Side-chain changes in an antibody Fv against a Prevotella maintenance system killer protein

The target, a maintenance system killer protein from Prevotella (possibly one domain of it): MKQQVKSAIHLKDVQLFLDECQRKRERVWITALTSKGEIHQYDGWLVQSSHWRAGTHDFLNPVSRQIRKVRDVLIFSINGHPVYI

The starting Fv, heavy and light variable domains: VH: EVQLQESGPSLVKPSQTLSLTCSVTGDSNSLWRWSWIRKFPGNKLEYMGYIISEENTYYHPSLKSRISITRDTSKNQYYLQLNSVTTEDTATYYCARYTGYYWGQGTSVTVSS VL: DIVLTQSPATLSVTPGDSVSLSCRASQSVSDFLHWYQQKSHESPRLLIKYTSELASGIPSRFSGSGSGTDFTLSINSVETEDFGMYFCQQDKKEPYTFGGGTKLEIK

A model of the two together, with the target as the first chain:
């Protein structure tokens, strides 16, 4: 799962970082599992909204304007850092 | 508070490699996107590229064949290499944390014989 | 590449004047347009993010408006510390680009 031990990020820190990215409108690069079980890369997407009760974030592609909901626990990496729980 | 400081040579000869270091202090250092921007004489700004991770970098197309942006997260340092420089690479070089809230002071680089 | 064209190239004003600086994009950048100020021998300073959001610590005499391809930075009652260069920058699409700048100078 992780190849760079000191670069791995705990999911709680990922969630905090995504909330800050939403406030600052910073783009993120994430890899996550979709609800259909497919691996998807969200390259340079914005964080549209945060849903802490559901454990999800909505991401916006600034080019296509697509919005996708991602389950936080299914995020494998963010900005080149593996995620662990 | 996040602080950025560029360092490196102020004079480089044509055909050599320009190597610059961005040293970062503060608490948001490994997750953010880190950029290099340069300002030419005449006040033209060029976004040179950014680094997210070792496997995920972006370079301006005009620089792609001779630029490298790398990092050492243990030292909280970000590096610019620009190969085969010419006098047209004379500029002030900045590192910045994207989206531009934090910039280094800039370092002036002259390329001349 | 998305070209940002700033006008005027130079704007000569007296302190107390109100001014507007234009940035026109060659294609829509939605609201992904930012404004920077750069004074001589200083680093760029973020003024406005995302068209109209005032950056932290920036005086309220600065404001931004527009959308799509046409954007305006407004300075209400210019102060002496406002003289310098102003750049727009888009990050809708790579390569990210800057406008050519507007010089705000005293006259």
């Amino acid at each position: 799962m992780k190849q760079q031990v000191k670069s791995a990020i705990h999911l709680k820190d990922v969630q905090l970082f995504l909330d800050e990215c939403q406030r600052k409108r910073e783009r993120v690069w994430i890899t996550a599992l979709t609800s259909k079980g497919e691996i998807h890369q969200y390259d340079g997407w914005l964080v549209q909204s945060s849903h802490w009760r559901a454990g999800t974030h909505d991401f916006l592609n600034p080019v296509s304007r697509q919005i996708r909901k991602v389950r936080d626990v299914l995020i494998f990496s963010i900005n080149g850092h593996p995620v662990y729980i | 508070e996040v602080q950025l400081q560029e360092s490196g040579p102020s004079l480089v000869k044509p055909s050599q490699t320009l190597s610059l270091t961005c040293s970062v202090t503060g608490d948001s250092n490994s997750l953010w996107r880190w950029s290099w921007i340069r300002k030419f004489p005449g006040n033209k700004l060029e976004y040179m590229g950014y680094i997210i991770s070792e496997e995920n970098t972006y370079y301006h197309p005009s620089l792609k064949s001779r630029i490298s942006i790398t990092r050492d997260t243990s030292k909280n340092q970000y590096y610019l290499q620009l190969n085969s420089v010419t006098t047209e690479d004379t500029a002030t070089y900045y590192c910045a944390r994207y989206t531009g809230y934090y910039w280094g002071q800039g370092t002036s680089v002259t390329v001349s014989s | 590449d998305i070209v940002l064209t700033q006008s005027p190239a130079t704007l000569s004003v007296t302190p107390g004047d109100s001014v507007s600086l234009s940035c026109r994009a060659s294609q829509s950048v939605s609201d992904f347009l930012h404004w920077y100020q750069q004074k001589s021998h200083e680093s760029p300073r973020l003024l406005i993010k995302y068209t109209s959001e005032l950056a932290s610590g920036i005086p309220s005499r600065f404001s931004g408006s527009g959308s799509g391809t046409d954007f305006t930075l407004s300075i209400n009652s210019v102060e002496t510390e406002d003289f310098g260069m102003y750049f727009c920058q888009q990050d809708k699409k790579e390569p990210y680009t800057f406008g050519g700048g507007t010089k705000l100078e005293i006259k």

Numbering is sequential along each chain. Antibody residues are labelled heavy or light, and the rest belong to the target. Every structure and outcome here came from computation, with no assay behind it.

The site spanned a helix carrying Phe17, Glu20 and Lys24, the following loop of Arg25, Glu26 and Arg27, and nearby strands and loops. In the starting model, heavy Leu31 and Trp32 lay against Phe17, the backbone of heavy CDR-H1 hydrogen-bonded to Asn79 and His81, and heavy Arg33, Tyr50 and Ile52 gathered around Trp29. Light Asp31, Tyr50 and Glu53 engaged Arg25, light Asp91 and Tyr96 held Arg27, and light Phe32 rested on Leu46 and Pro62. Each variant was made from the working design, the best so far, and compared with it.

1. Light Tyr50Trp was predicted to be tolerated, and the working design stayed as it was. In CDR-L2, the tyrosine had packed on Arg25 and hydrogen-bonded to its backbone. Tryptophan kept the packing without the bond, which suggests that the bond contributed little or that the larger ring made up for it.

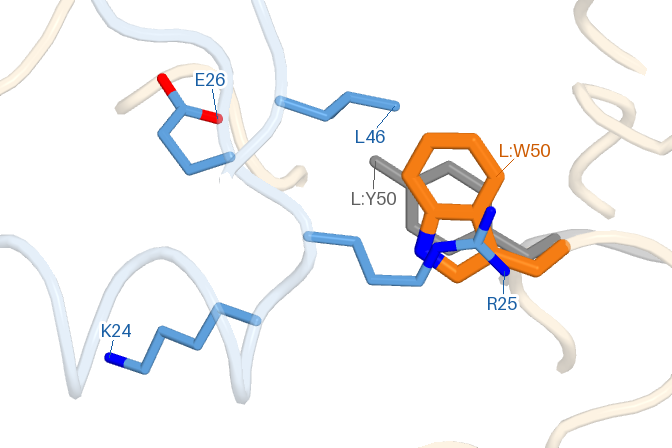
Light Tyr50Trp near Lys24, Arg25, Glu26 and Leu46, with the old side chain in gray, the new in orange and target residues in blue. In every panel, a dashed line is a polar contact in that particular model; the discussion ignores those that don't recur across predictions.

2. Heavy Ile52Leu + Ser53Asn made no appreciable difference in silico and was not kept. Leucine covered Trp29 and Asn79 as isoleucine had, while asparagine reached the Asn79 backbone with a hydrogen bond that the shorter serine had lacked. Elsewhere, heavy Arg33 gained a salt bridge to Glu26 and heavy Tyr50 left Trp29. The rearranged contacts brought no net gain.

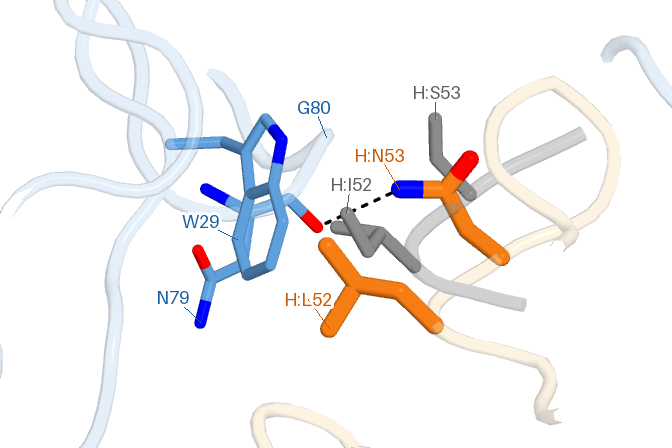
Heavy Ile52Leu + Ser53Asn beside Trp29, Asn79 and Gly80.

3. Light Phe32Asn + Lys92Tyr was predicted to be damaging and was dropped. The phenylalanine had covered Leu46 and Pro62, and the lysine had only grazed Arg27, Pro62 and Val63. The variant could not be placed reliably, so its contacts are unknown. A small amide in place of a ring on nonpolar surface is a plausible cause, but the tyrosine may share the blame.

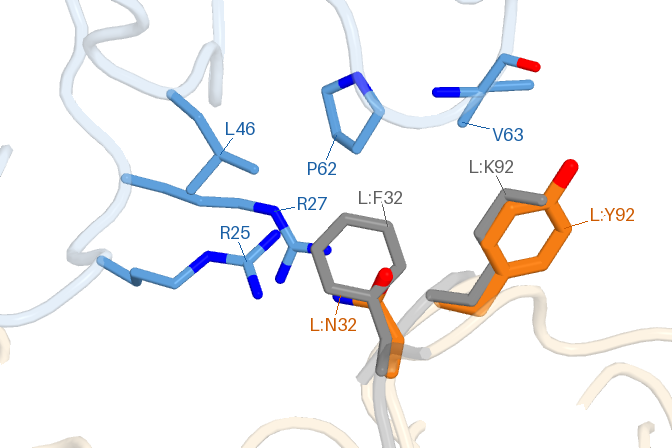
Light Phe32Asn + Lys92Tyr laid onto the earlier design's pose, with Arg25, Arg27, Leu46, Pro62 and Val63.

4. Light Tyr50Ile was computed to be neutral, leaving the working design unchanged. Isoleucine kept neither the packing nor the hydrogen bond at Arg25, and the pose shifted. Heavy Tyr50 and Ile52 came off Trp29, while heavy Trp32 reached Cys21 and heavy Arg97 paired with Glu20. A ring at light position 50 thus seemed dispensable, perhaps because the Fv could settle differently.

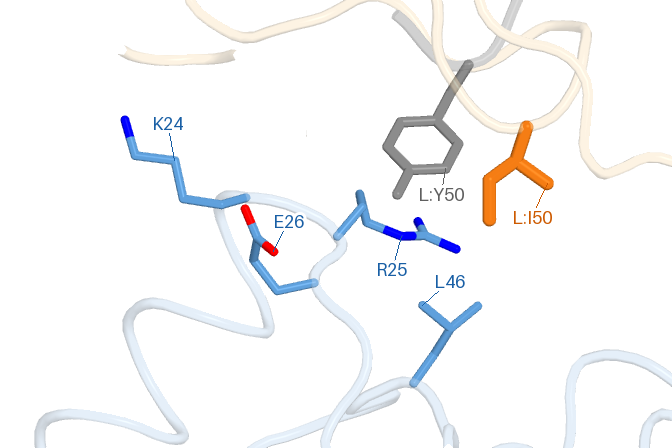
Light Tyr50Ile with Lys24, Arg25, Glu26 and Leu46.

5. Light Asp31Ala was predicted to be tolerated but was not adopted. The CDR-L1 aspartate had formed a salt bridge with Arg25, whereas alanine made no lasting contact. The heavy chain again gave up some Trp29 packing and gained the Arg97 bridge to Glu20. Either this compensated, or the original ion pair was worth little, as is common where water competes for the charges.

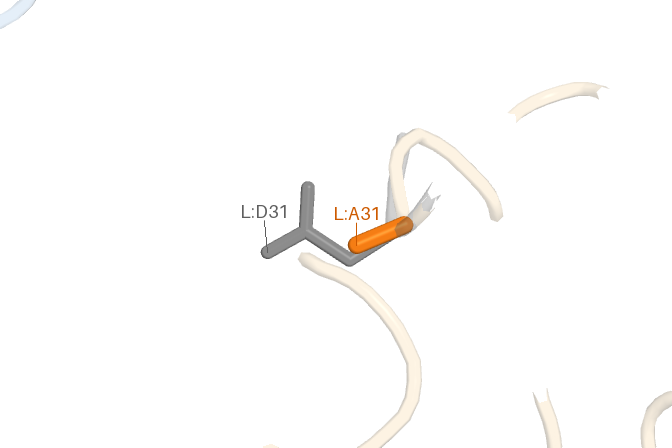
Light Asp31Ala, with the old binder laid onto the new pose and no target residue near enough to draw.

6. Heavy Ser30Arg + Ser53Ile was predicted to destabilize the complex severely and was discarded. Heavy Ser30 had hydrogen-bonded to His81 through its backbone, and heavy Ser53 had sat at the fringe of Asn79 and Gly80. No dependable pose emerged. Two bulkier side chains may have crowded this close approach, though their effects cannot be separated.

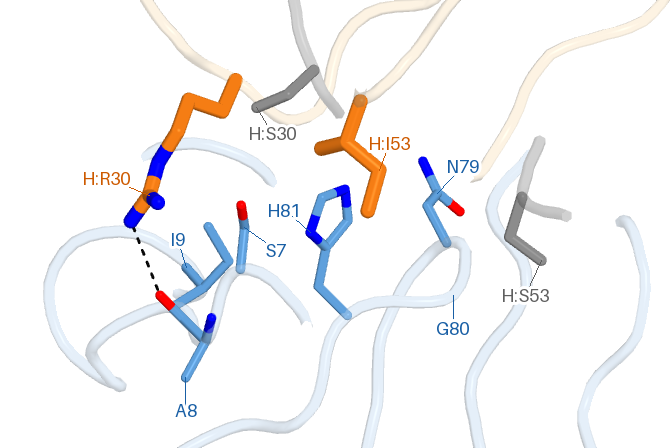
Heavy Ser30Arg + Ser53Ile near Ser7, Ile9, Asn79, Gly80 and His81.

7. Light Lys92Leu outperformed by a wide margin in silico and became the working design. Where the CDR-L3 lysine had made only glancing contact, leucine packed on Pro62 and Val63, and its backbone hydrogen-bonded to Arg27. Light Lys93 also settled onto Val63, while light Glu53 lost its bridge to Arg25. A branched hydrocarbon probably suited this nonpolar patch better, and it also removed a positive charge from beside Arg27.

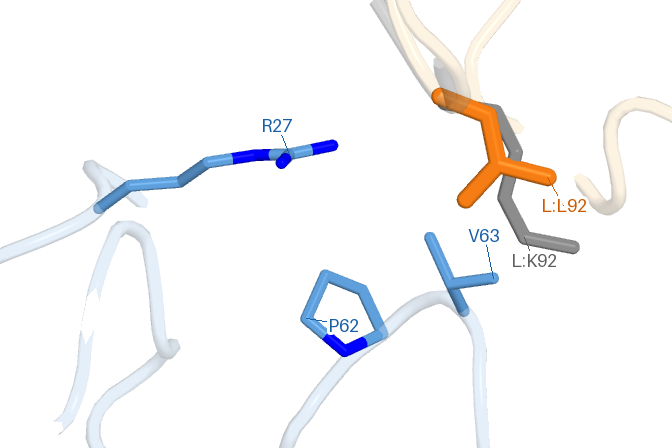
Light Lys92Leu with Arg27, Pro62 and Val63.

8. Heavy Glu55Ser + Tyr98Val left the computed outcome essentially level and was not carried forward. In the working design, heavy Glu55 had paired with Lys6, a bridge that serine could not make. In CDR-H3, valine still packed on Glu26 as tyrosine had. Neither the bridge nor the ring appeared essential.

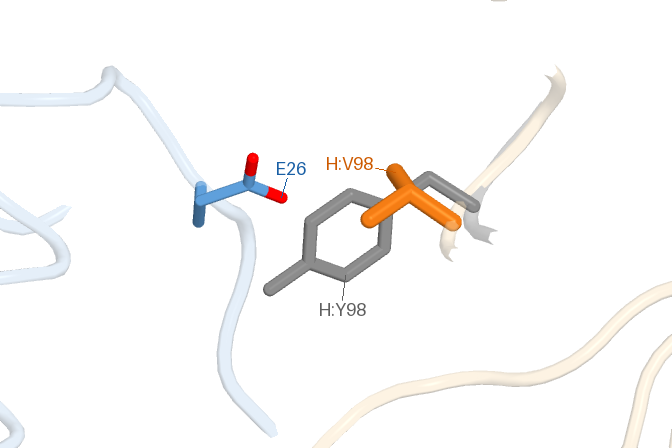
Heavy Tyr98Val next to Glu26.

9. Light Asp91Tyr + Leu92Trp was computed to be strongly unfavorable and was rejected. Both original residues had hydrogen-bonded to Arg27 through their backbones, with the leucine also covering Pro62 and Val63. The variant had no trustworthy pose. Adjacent large rings may not have fitted, and an acidic group near Arg27 was lost too, so no single cause stands out.

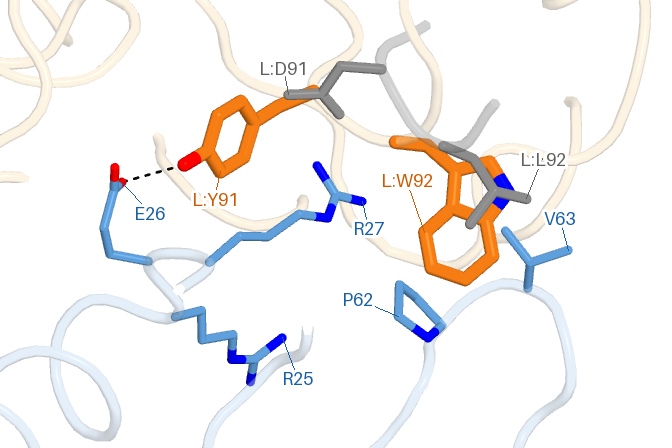
Light Asp91Tyr + Leu92Trp near Arg25, Glu26, Arg27, Pro62 and Val63.

10. Light Phe32Leu underperformed in silico, and the phenylalanine stayed. Leucine kept Pro62 but packed on Arg27 in place of Leu46. Light Leu92 lost its hydrogen bond to Arg27, and light Lys93 left Val63. Hydrophobicity alone was apparently not enough: the ring probably both spanned Leu46 and Pro62 and helped seat CDR-L3. This would also fit the result with asparagine in variant 3.

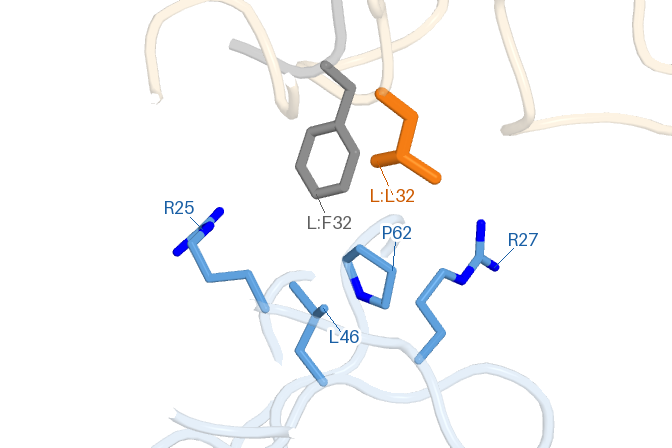
Light Phe32Leu among Arg25, Arg27, Leu46 and Pro62.

11. Heavy Tyr98Gly + light Asp31Thr was predicted to be tolerated, with no change to the working design. Glycine gave up nearly all the packing on Glu26, and threonine lost the bridge to Arg25, although light Glu53 regained its own. Both positions again looked forgiving, and Arg25 seemed able to use another acidic partner.

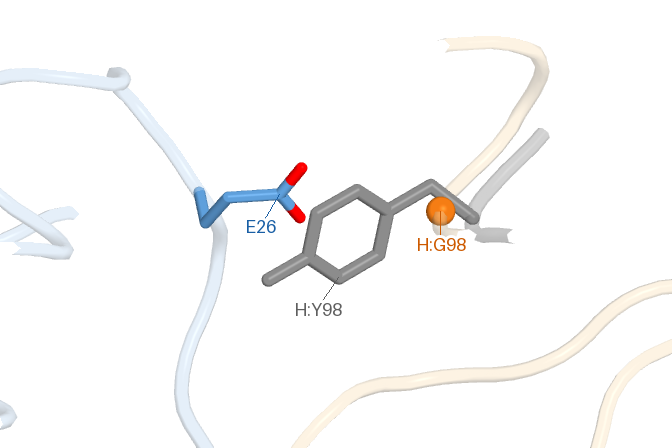
Heavy Tyr98Gly beside Glu26.

12. Heavy Ile52Arg was predicted to destabilize the complex and was set aside. Arginine still lay on Trp29 but no longer packed on Asn79, and heavy Tyr50 came off Trp29. New contacts from heavy Ser30 and Ser53 to His81 did not make up the difference. Since leucine had been accepted here in variant 2, the long, charged side chain was the likely problem.

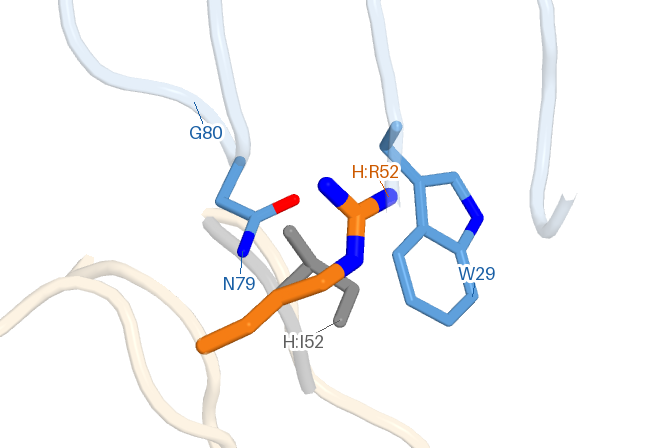
Heavy Ile52Arg with Trp29, Asn79 and Gly80.

13. Heavy Asn29Ile + light Lys93Val was predicted to be advantageous, and both changes entered the working design. Neither new side chain touched the target consistently, and the lysine's packing on Val63 was lost. Elsewhere, heavy Ser30 recovered its backbone bond to His81, heavy Trp32 reached Cys21, and heavy Arg97 moved away from the like charge of Lys24. Direct contacts do not explain the gain, and either change might have acted through loop shape.

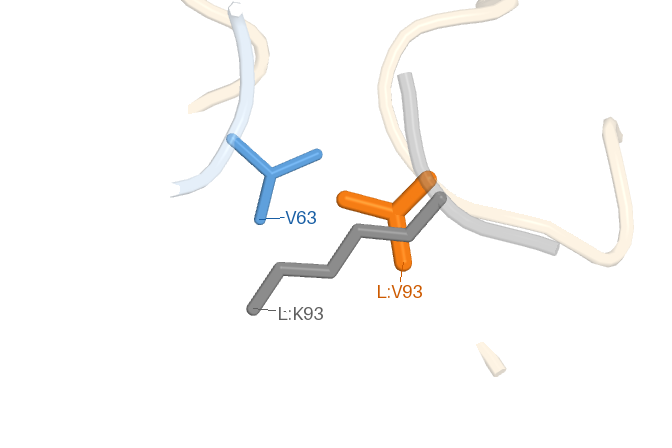
Light Lys93Val near Val63.

14. Heavy Ser30Asn + light Leu92Gly was predicted to be highly damaging and was not kept. The serine had bonded to His81 and the leucine had engaged Arg27, Pro62 and Val63, but the variant could not be positioned with confidence. Glycine has no side chain to pack and loosens a loop, making it a reasonable suspect, though the asparagine may also have contributed.

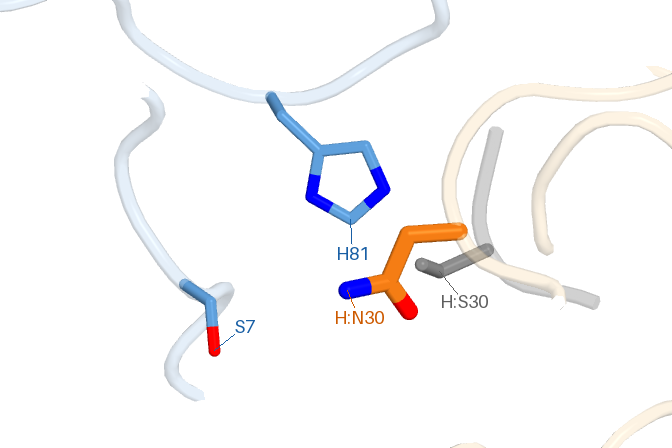
Heavy Ser30Asn with Ser7 and His81.

15. Light Leu92Asp was computed to be very unfavorable, so leucine was retained. No reliable pose remained, and here a single change was responsible. Although Arg27 offered a positive charge nearby, the leucine side chain had faced Pro62 and Val63. A carboxylate there would presumably give up water without a polar partner in return.

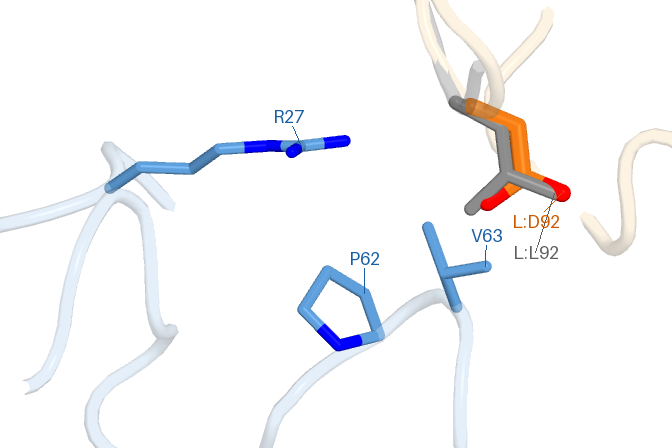
Light Leu92Asp laid onto the earlier design's pose, with Arg27, Pro62 and Val63.

16. Heavy Ile52Val + light Ser30Asp was predicted to stabilize the complex and became the working design. Valine preserved the packing on Trp29 and Asn79. The CDR-L1 serine had made no steady contact, whereas aspartate formed a salt bridge with Arg65. Light Leu92 slipped off Val63 but stayed on Pro62. The new ion pair is an attractive explanation, although neither change was tested alone.

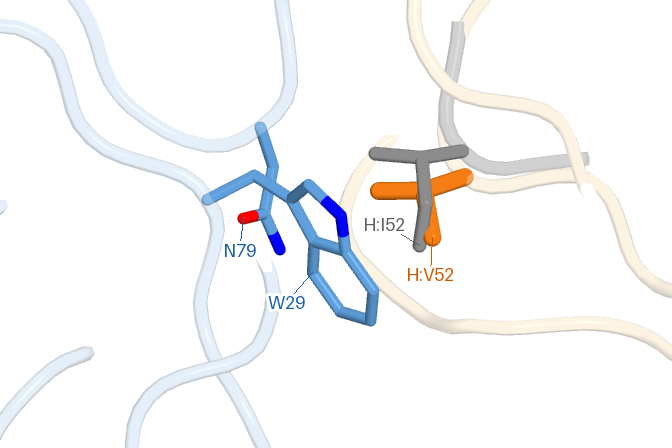
Heavy Ile52Val against Trp29 and Asn79.

Variant 16 was the best design overall, with a confidently modelled interface that far outperformed the start in silico. It carried heavy Asn29Ile + Ile52Val and light Ser30Asp + Lys92Leu + Lys93Val.

Its sequences: VH: EVQLQESGPSLVKPSQTLSLTCSVTGDSISLWRWSWIRKFPGNKLEYMGYIVSEENTYYHPSLKSRISITRDTSKNQYYLQLNSVTTEDTATYYCARYTGYYWGQGTSVTVSS VL: DIVLTQSPATLSVTPGDSVSLSCRASQSVDDFLHWYQQKSHESPRLLIKYTSELASGIPSRFSGSGSGTDFTLSINSVETEDFGMYFCQQDLVEPYTFGGGTKLEIK

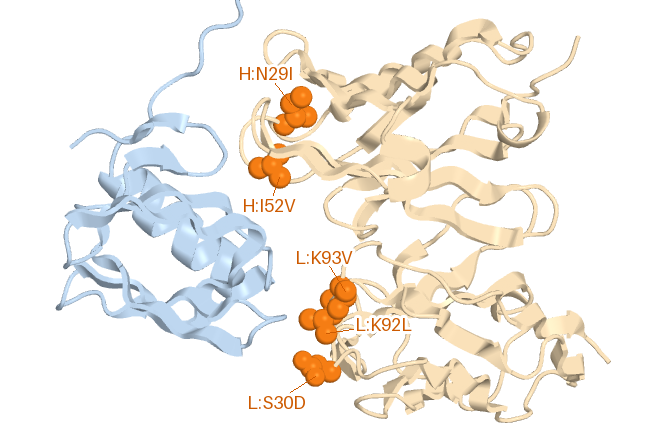
The whole final complex, with the target in pale blue, the binder in pale orange and side chains that differ from the start as orange spheres.

Against this target, the predictions most clearly favored nonpolar cover of the surface around Pro62. That meant leucine at light 92, with its backbone bonded to Arg27, and phenylalanine at light 32, reaching Leu46. On the heavy side they favored a compact aliphatic residue at position 52, against Trp29 and Asn79. Heavy Leu31 and Trp32 covered Phe17 and its neighbours in both the starting and final models, but were never varied. Aspartate at light 30, facing Arg65, was favored as part of a pair, as were isoleucine at heavy 29 and valine at light 93. Light 31 and 50 and heavy 55 and 98 were permissive, even when a salt bridge or hydrogen bond was lost.

The predictions argued against a charged residue at light 92, arginine at heavy 52 and loss of the ring at light 32. With less certainty, since these came only in pairs, they also disfavored glycine at light 92, large rings at light 91 and 92, and anything bigger than serine at heavy 30.